# Mutations in a minibinder against a Xanthomonadaceae ASCH domain-containing protein

The target is an ASCH domain-containing protein from Xanthomonadaceae.

Target sequence: MTHVSTSYAIGQRWRCLGRHAAETPVLTINRIDQHPLGGEILHVSVTNAHIRHPGLRNGVITTFAHLPIIGQVLERSDAELVGQGMPDPAYLDGYHQWKQAFDAGHAGSYGIPLAEILDLIEMMLAKRDTGH

Starting binder: MEEDYFLYLLVLFEDKSGNYSLFVFPPAKSEEELEERVEELRRTSGSGEVYVFRISAEEYRRLMEI

Predicted starting complex, target first:
Amino acid sequence: MTHVSTSYAIGQRWRCLGRHAAETPVLTINRIDQHPLGGEILHVSVTNAHIRHPGLRNGVITTFAHLPIIGQVLERSDAELVGQGMPDPAYLDGYHQWKQAFDAGHAGSYGIPLAEILDLIEMMLAKRDTGH
Amino acid sequence: MEEDYFLYLLVLFEDKSGNYSLFVFPPAKSEEELEERVEELRRTSGSGEVYVFRISAEEYRRLMEI
Repeated sequence: MTHVSTSYAIGQRWRCLGRHAAETPVLTINRIDQHPLGGEILHVSVTNAHIRHPGLRNGVITTFAHLPIIGQVLERSDAELVGQGMPDPAYLDGYHQWKQAFDAGHAGSYGIPLAEILDLIEMMLAKRDTGH
Repeated sequence: MEEDYFLYLLVLFEDKSGNYSLFVFPPAKSEEELEERVEELRRTSGSGEVYVFRISAEEYRRLMEI
């Protein structure tokens, strides 16, 4: 039996458009779930980000362990396949938290450009430090 | 509201190793439902930390491209 992959597979690394020239984020596909209403949910991690963190330590977060996205994020981020690798198990705790909410009908996935997701993460981390 | 939802949540989860995850919930139908969702998230987080942020309907629609 011959198997042909059509678009996305676990382990793929996709370079995406960031928020500026020095930010060249890379998405690694760690897991692929099938959405009950159709389509795939890609569980990705991000590296090569420059997420400003006002209360920390290094001032910048360069990795983000788990985001649930649909394939349009890659399309909308000018994504280019640049490699293959093993999934990093660091995503698992976030995945399991998401999965419990998803099974209860309470969680979703992102469809906006990665650059906009990075802006959102940066804003949320800033709000976390103010007790909100 | 078109969809019976009143409150919109965005969730940042930080596990015990400092790894971050981000996901969005559909809006809650009431403040009571919102509080129940937050309590459930905290109960099921294990040793991680849950940060919950309320967002506007407009912000939610933008994230979900509705």

All structures and binding effects here are computed, and confirming them would take experiments.

## The central strand and its surroundings

Trial 1 makes F23V in the binder's second strand, and binding is predicted to be comparable to the starting design's. F23 lies against target Q97 and W98 and hydrogen-bonds through its backbone to Y110, whereas valine holds no steady contact. New contacts elsewhere, including binder L41 with target Q97, may compensate. The starting design remains the running best.

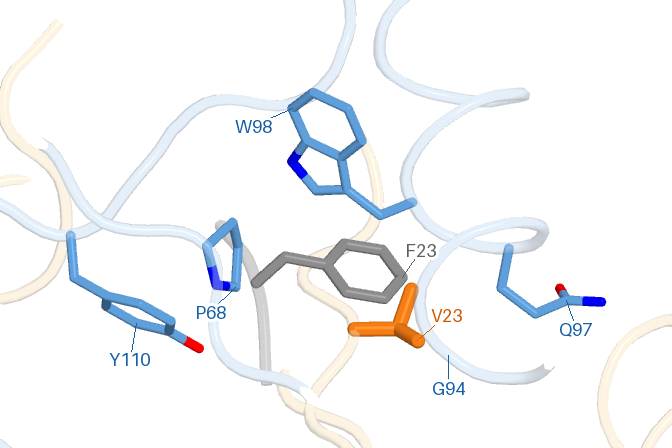
F23V near target G94, Q97, W98 and Y110, with the old side chain gray, the new one orange and target residues blue. Only one of the repeated predictions is pictured each time, with dashes for its possible hydrogen bonds; the discussion ignores those that don't recur across predictions.

Trial 2 combines P26R, R37K and Y51F, and the prediction is far better binding. In a binder loop, R26 keeps proline's contact with target H106 and adds hydrogen bonds to that residue and the G105 backbone. On the third strand, F51 meets target L56, L125 and R128, where tyrosine has no steady partner. K37, in the first helix, leaves target H106 and only grazes Q97 and A101. The pose shifts, and this trial alone cannot divide the credit. All three mutations are carried forward.

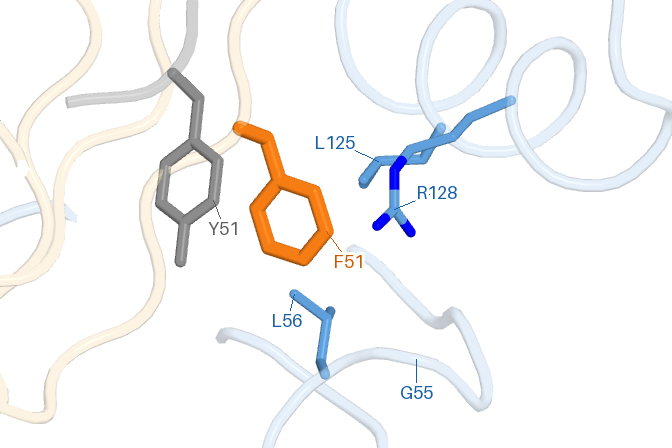
Y51F with target G55, L56, L125 and R128.

## The first strand

As far as predicted binding goes, L10Y in trial 3 is detrimental. Tyrosine keeps leucine's contacts with target Y110 and L120, adds I121 and M124, and hydrogen-bonds to the I117 backbone. However, binder L22 and V24 lose their packing against target Y110 and G108, respectively, suggesting that the larger ring crowds the neighboring strand. The running best is unchanged.

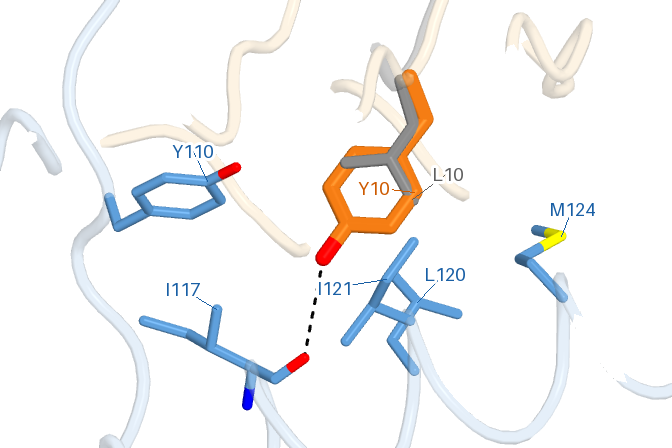
L10Y among target Y110, I117, L120, I121 and M124.

If E14L is made, as in trial 4, binding is expected to be far poorer. Binder E14 forms a salt bridge with target R57, which uncharged leucine cannot replace. The pose shifts and binder L12 loses target I61, I121 and L125, so the charge pair may help position this strand. E14 stays.

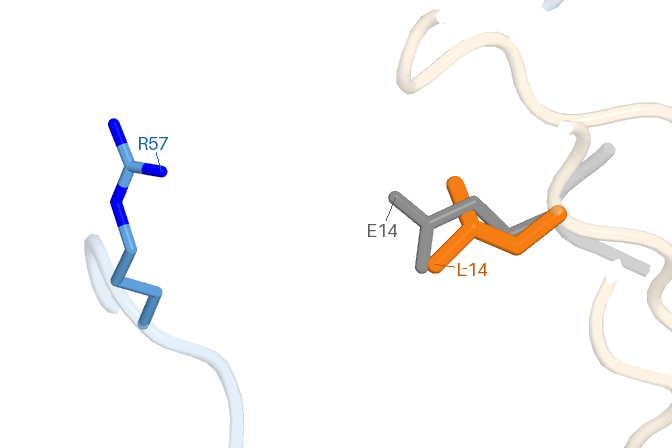
E14L with target R57.

Trial 5 joins L10F, E14D and K37R, and the computed verdict is far worse. In a shifted pose, neither F10 nor D14 holds a steady contact, although R37 returns to target H106. Aspartate keeps the charge but may be too short to reach target R57, an effect not isolated here. The set is discarded.

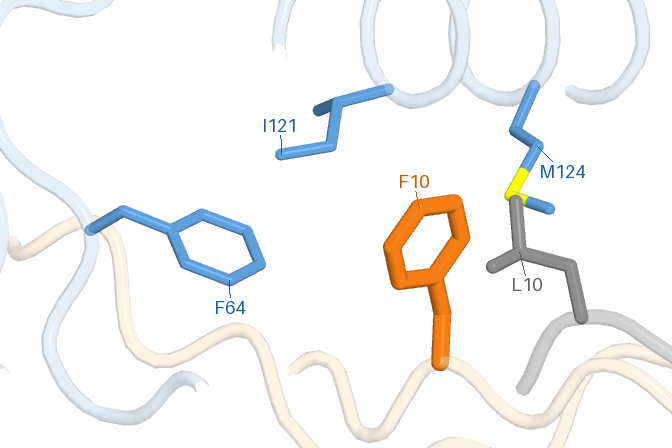
L10F with target F64, I121 and M124, the old binder laid onto the new pose.

For modelled binding, the combination of L12I, E14Y and E49D in trial 6 is strongly detrimental. In the running best, L12 sits among the hydrophobic target residues I61, F64, I121 and L125, while E14 pairs with target R57 and E49 touches target L56 and hydrogen-bonds to the R57 backbone. The variant cannot be placed reliably, so its contacts offer no explanation. None of these mutations is kept.

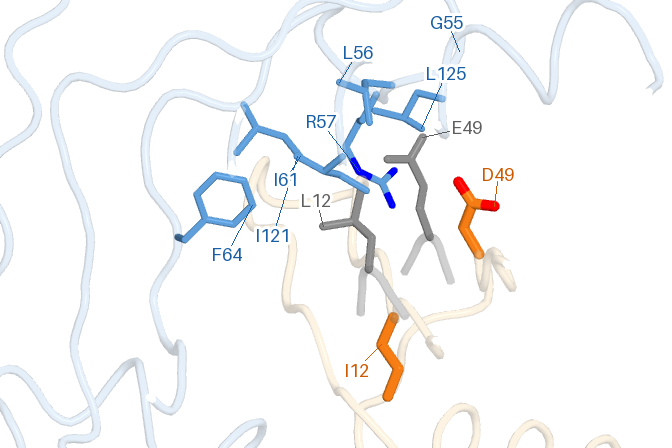
L12I and E49D near target L56, R57, I61, F64, I121 and L125, the variant laid onto the earlier design's pose.

With E14Q alone in trial 7, predicted binding is far poorer. Glutamine trades the salt bridge to target R57 for a hydrogen bond to R128, the pose moves, and binder L12 again loses target I61 and I121. Because glutamine is close to glutamate in size, the missing charge is the likely cause. The running best stands.

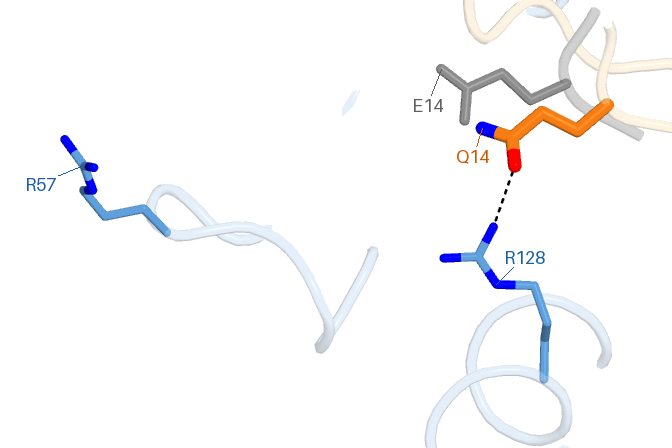
E14Q with target R57 and R128.

## Across the sheet and its loops

Trial 8 makes Y20S in the second strand, and the prediction is far worse binding. Y20 rests against target I61 while its backbone pairs with target A65 and H66. Serine could in principle make the same backbone bonds, yet no dependable binding arrangement emerges. The ring may be needed to seat this end of the strand, and Y20 is retained.

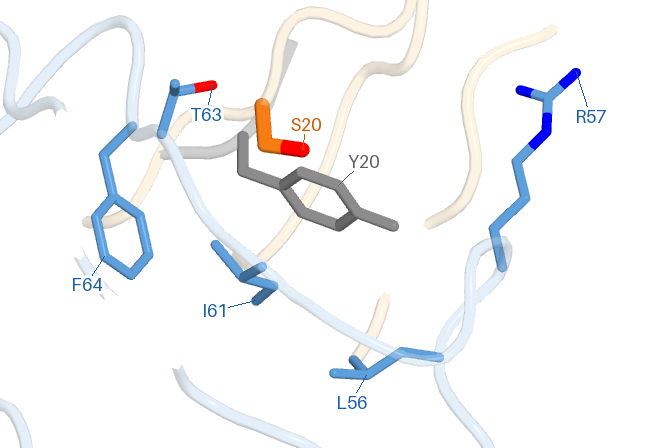
Y20S near target L56, R57, I61, T63 and F64.

In terms of computed binding, F13V, F53L and Y60F together in trial 9 are strongly detrimental. V13 loses the contact with target Q97, and F60 loses tyrosine's faint touch on target A107 and G108. L53 retains target M124 and R128 but gives up I121 and L125. Reduced hydrophobic coverage is a plausible cause, though no single mutation can be blamed. All three are dropped.

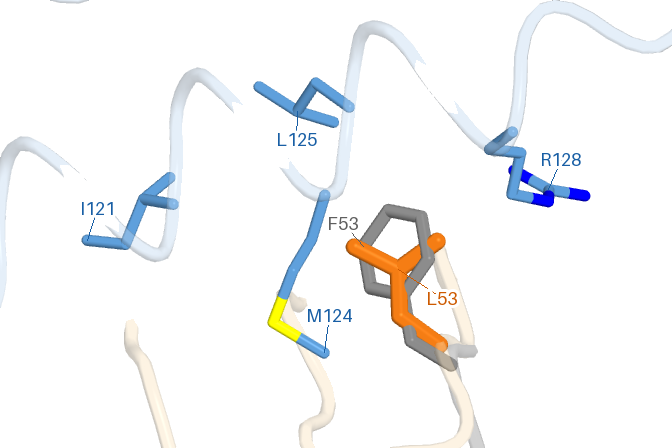
F53L with target I121, M124, L125 and R128.

If R26P restores the original proline, as in trial 10, binding is expected to be far poorer. Proline still touches target H106, but the hydrogen bonds to G105 and H106 disappear, consistent with its lack of both a backbone NH and a polar side chain. Binder V24 also loses its backbone bond to target G108. This reversal supports a substantial role for R26 in the trial 2 gain, and arginine stays.

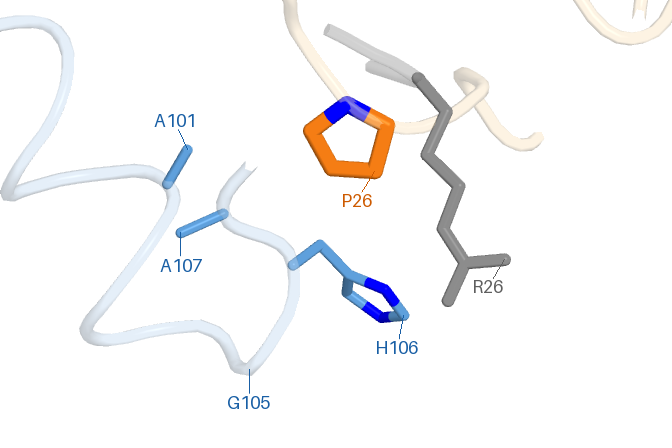
R26P with target A101, G105, H106 and A107.

Trial 11 combines E14N, F51Y and L63I, and the modelled result is far worse. N14 loses the salt bridge to target R57, and Y51 keeps target R128 but loses L56 and L125 as the pose shifts. I63, in the second helix, preserves leucine's contacts with target G111, I112 and L120 and adds Y110. The losses point toward positions 14 and 51 without separating them. The running best is unchanged.

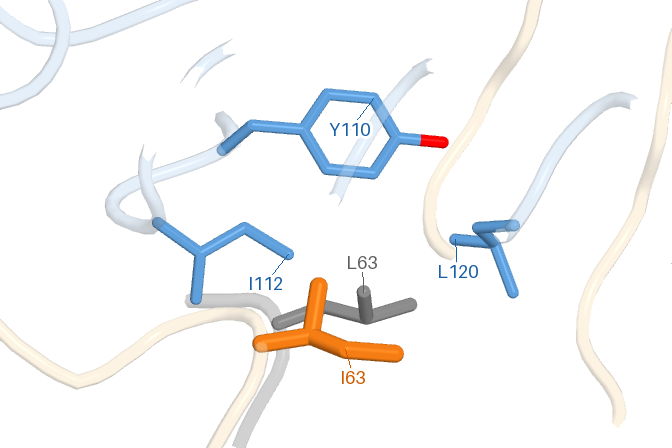
L63I with target Y110, I112 and L120.

As far as predicted binding goes, V24L in trial 12 is beneficial. Both residues pair their backbone with target G108 and lie against Y110, so the contacts do not explain the gain. The longer leucine may simply fit the aromatic ring better. V24L joins the running best.

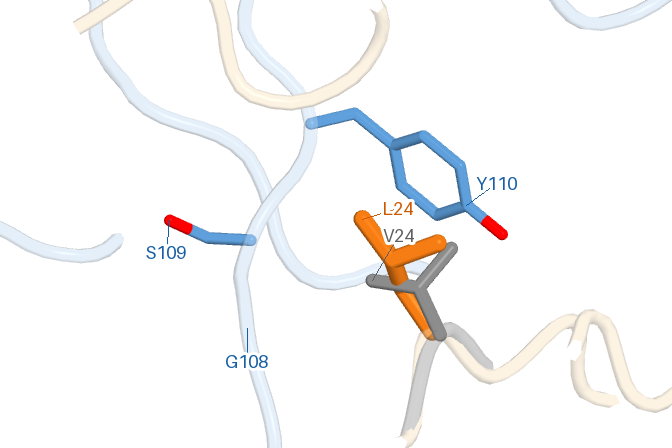
V24L beside target G108, S109 and Y110.

## Facing the target's helices

If L41R is made in the binder's first helix, as in trial 13, computed binding is far poorer. Leucine only brushes target Q97, while arginine hydrogen-bonds to it. Elsewhere, binder Y20 loses its backbone bond to target H66 and binder L12 loses target I121, which may outweigh the new bond. L41 is retained.

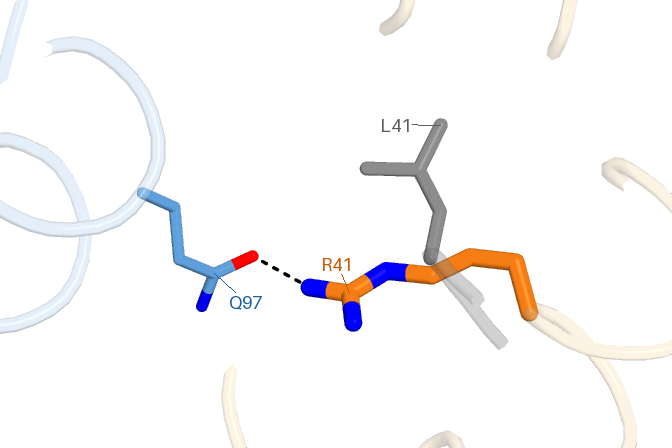
L41R with target Q97.

Trial 14 makes L10V, and the prediction is better binding. Valine keeps target L120 and exchanges Y110 for M124. Other contacts rearrange: binder F6 reaches target H106 and binder L63 meets target Y110, while binder L12 and L22 lose some partners. Together with L10Y, this suggests that a compact side chain lets the first strand settle against the target helix. V10 is carried forward.

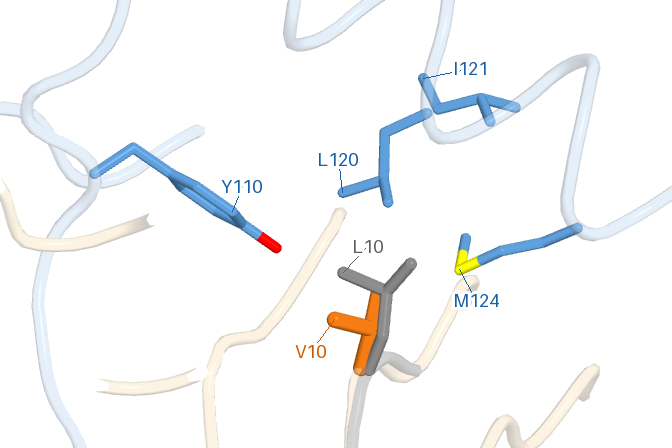
L10V among target Y110, L120, I121 and M124.

For expected binding, T44Q in trial 15 is about neutral. The longer glutamine turns a marginal touch between the binder's first helix and target Q97 into a steady contact, which apparently adds little. The running best keeps T44.

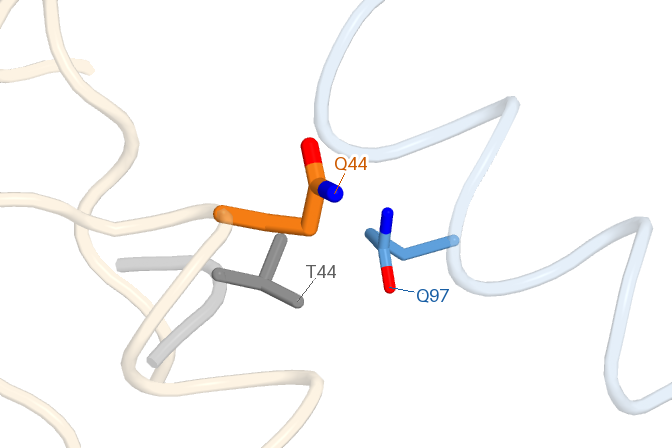
T44Q with target Q97.

## Along the target's H106 loop

With F6L in trial 16, binding is predicted to be far poorer. F6, in a binder loop, lies against target H106, whereas leucine finds no lasting partner. Binder Y60 also loses its hydrogen bond to the target G108 backbone, and binder V10 loses target L120. The aromatic ring may supply reach and a flat surface that suit the histidine. F6 stays.

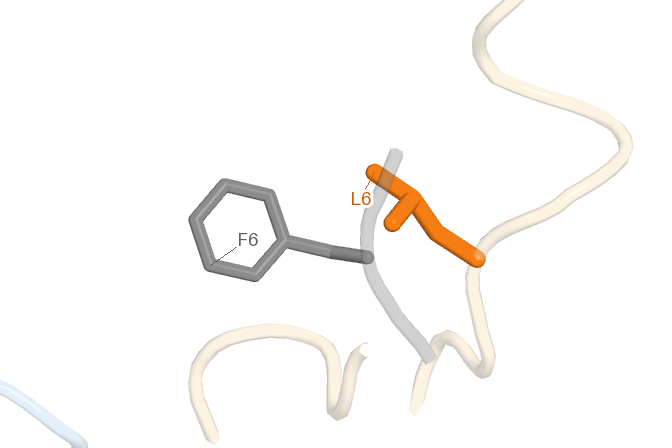
F6L, with the old binder laid onto the new pose and no target residue drawn.

Trial 17 combines L24I, R26Y and F53I, and the computed verdict is far worse. I24 still touches target Y110 but loses the backbone bond to G108. Y26 preserves backbone pairing with target H106 but lacks arginine's bond to G105, and I53 keeps target M124 without R128. A looser hold on the target loop could explain the result, though the individual effects are unresolved. The set is discarded.

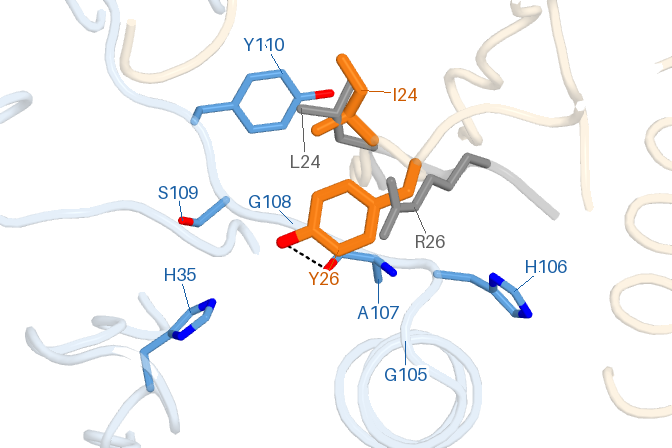
L24I and R26Y along target G105, H106, A107, G108, S109 and Y110.

## The whole interface

The overall best design comes from trial 14 and carries L10V, V24L, P26R, R37K and Y51F. It is predicted to bind far better than the starting design, and its interface is modelled with confidence.

Final binder: MEEDYFLYLVVLFEDKSGNYSLFLFRPAKSEEELEEKVEELRRTSGSGEVFVFRISAEEYRRLMEI

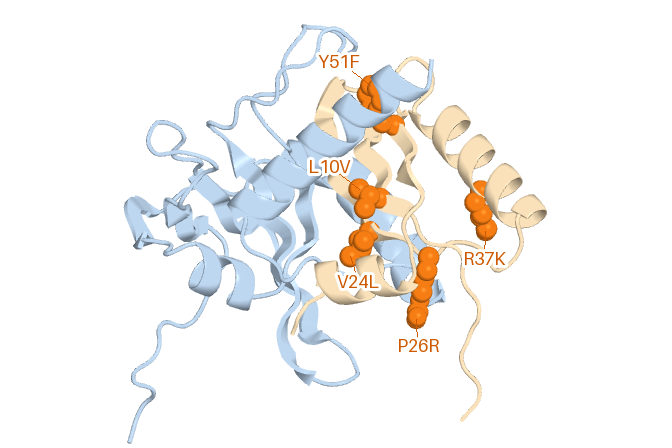
The final complex, with the target pale blue, the binder pale orange and side chains that differ from the start shown as orange spheres.

The predictions favor a binder whose second strand and following loop pair with the target backbone, through positions 20 and 22 at target A65 and H66, position 24 at G108 and position 26 at H106. Along this stretch they favor tyrosine at 20, leucine over valine at 24, and arginine at 26, whose side chain reaches the target G105 backbone. Glutamate at 14, paired with target R57, and phenylalanine at 6, against target H106, appear to secure the flanks.

The target's hydrophobic surface around F64, L120, M124 and L125 is best served in these models by a compact valine at binder position 10, alongside L12, F51 and F53, although those last three are tested only in combinations. Binder positions 23 and 44 tolerate the substitutions tried. The predictions argue against removing the charge at 14, placing a large ring at 10, proline at 26 or arginine at 41, and replacing the rings at 6 and 20 with smaller side chains. They also caution against judging a mutation by a new hydrogen bond when established contacts are lost elsewhere.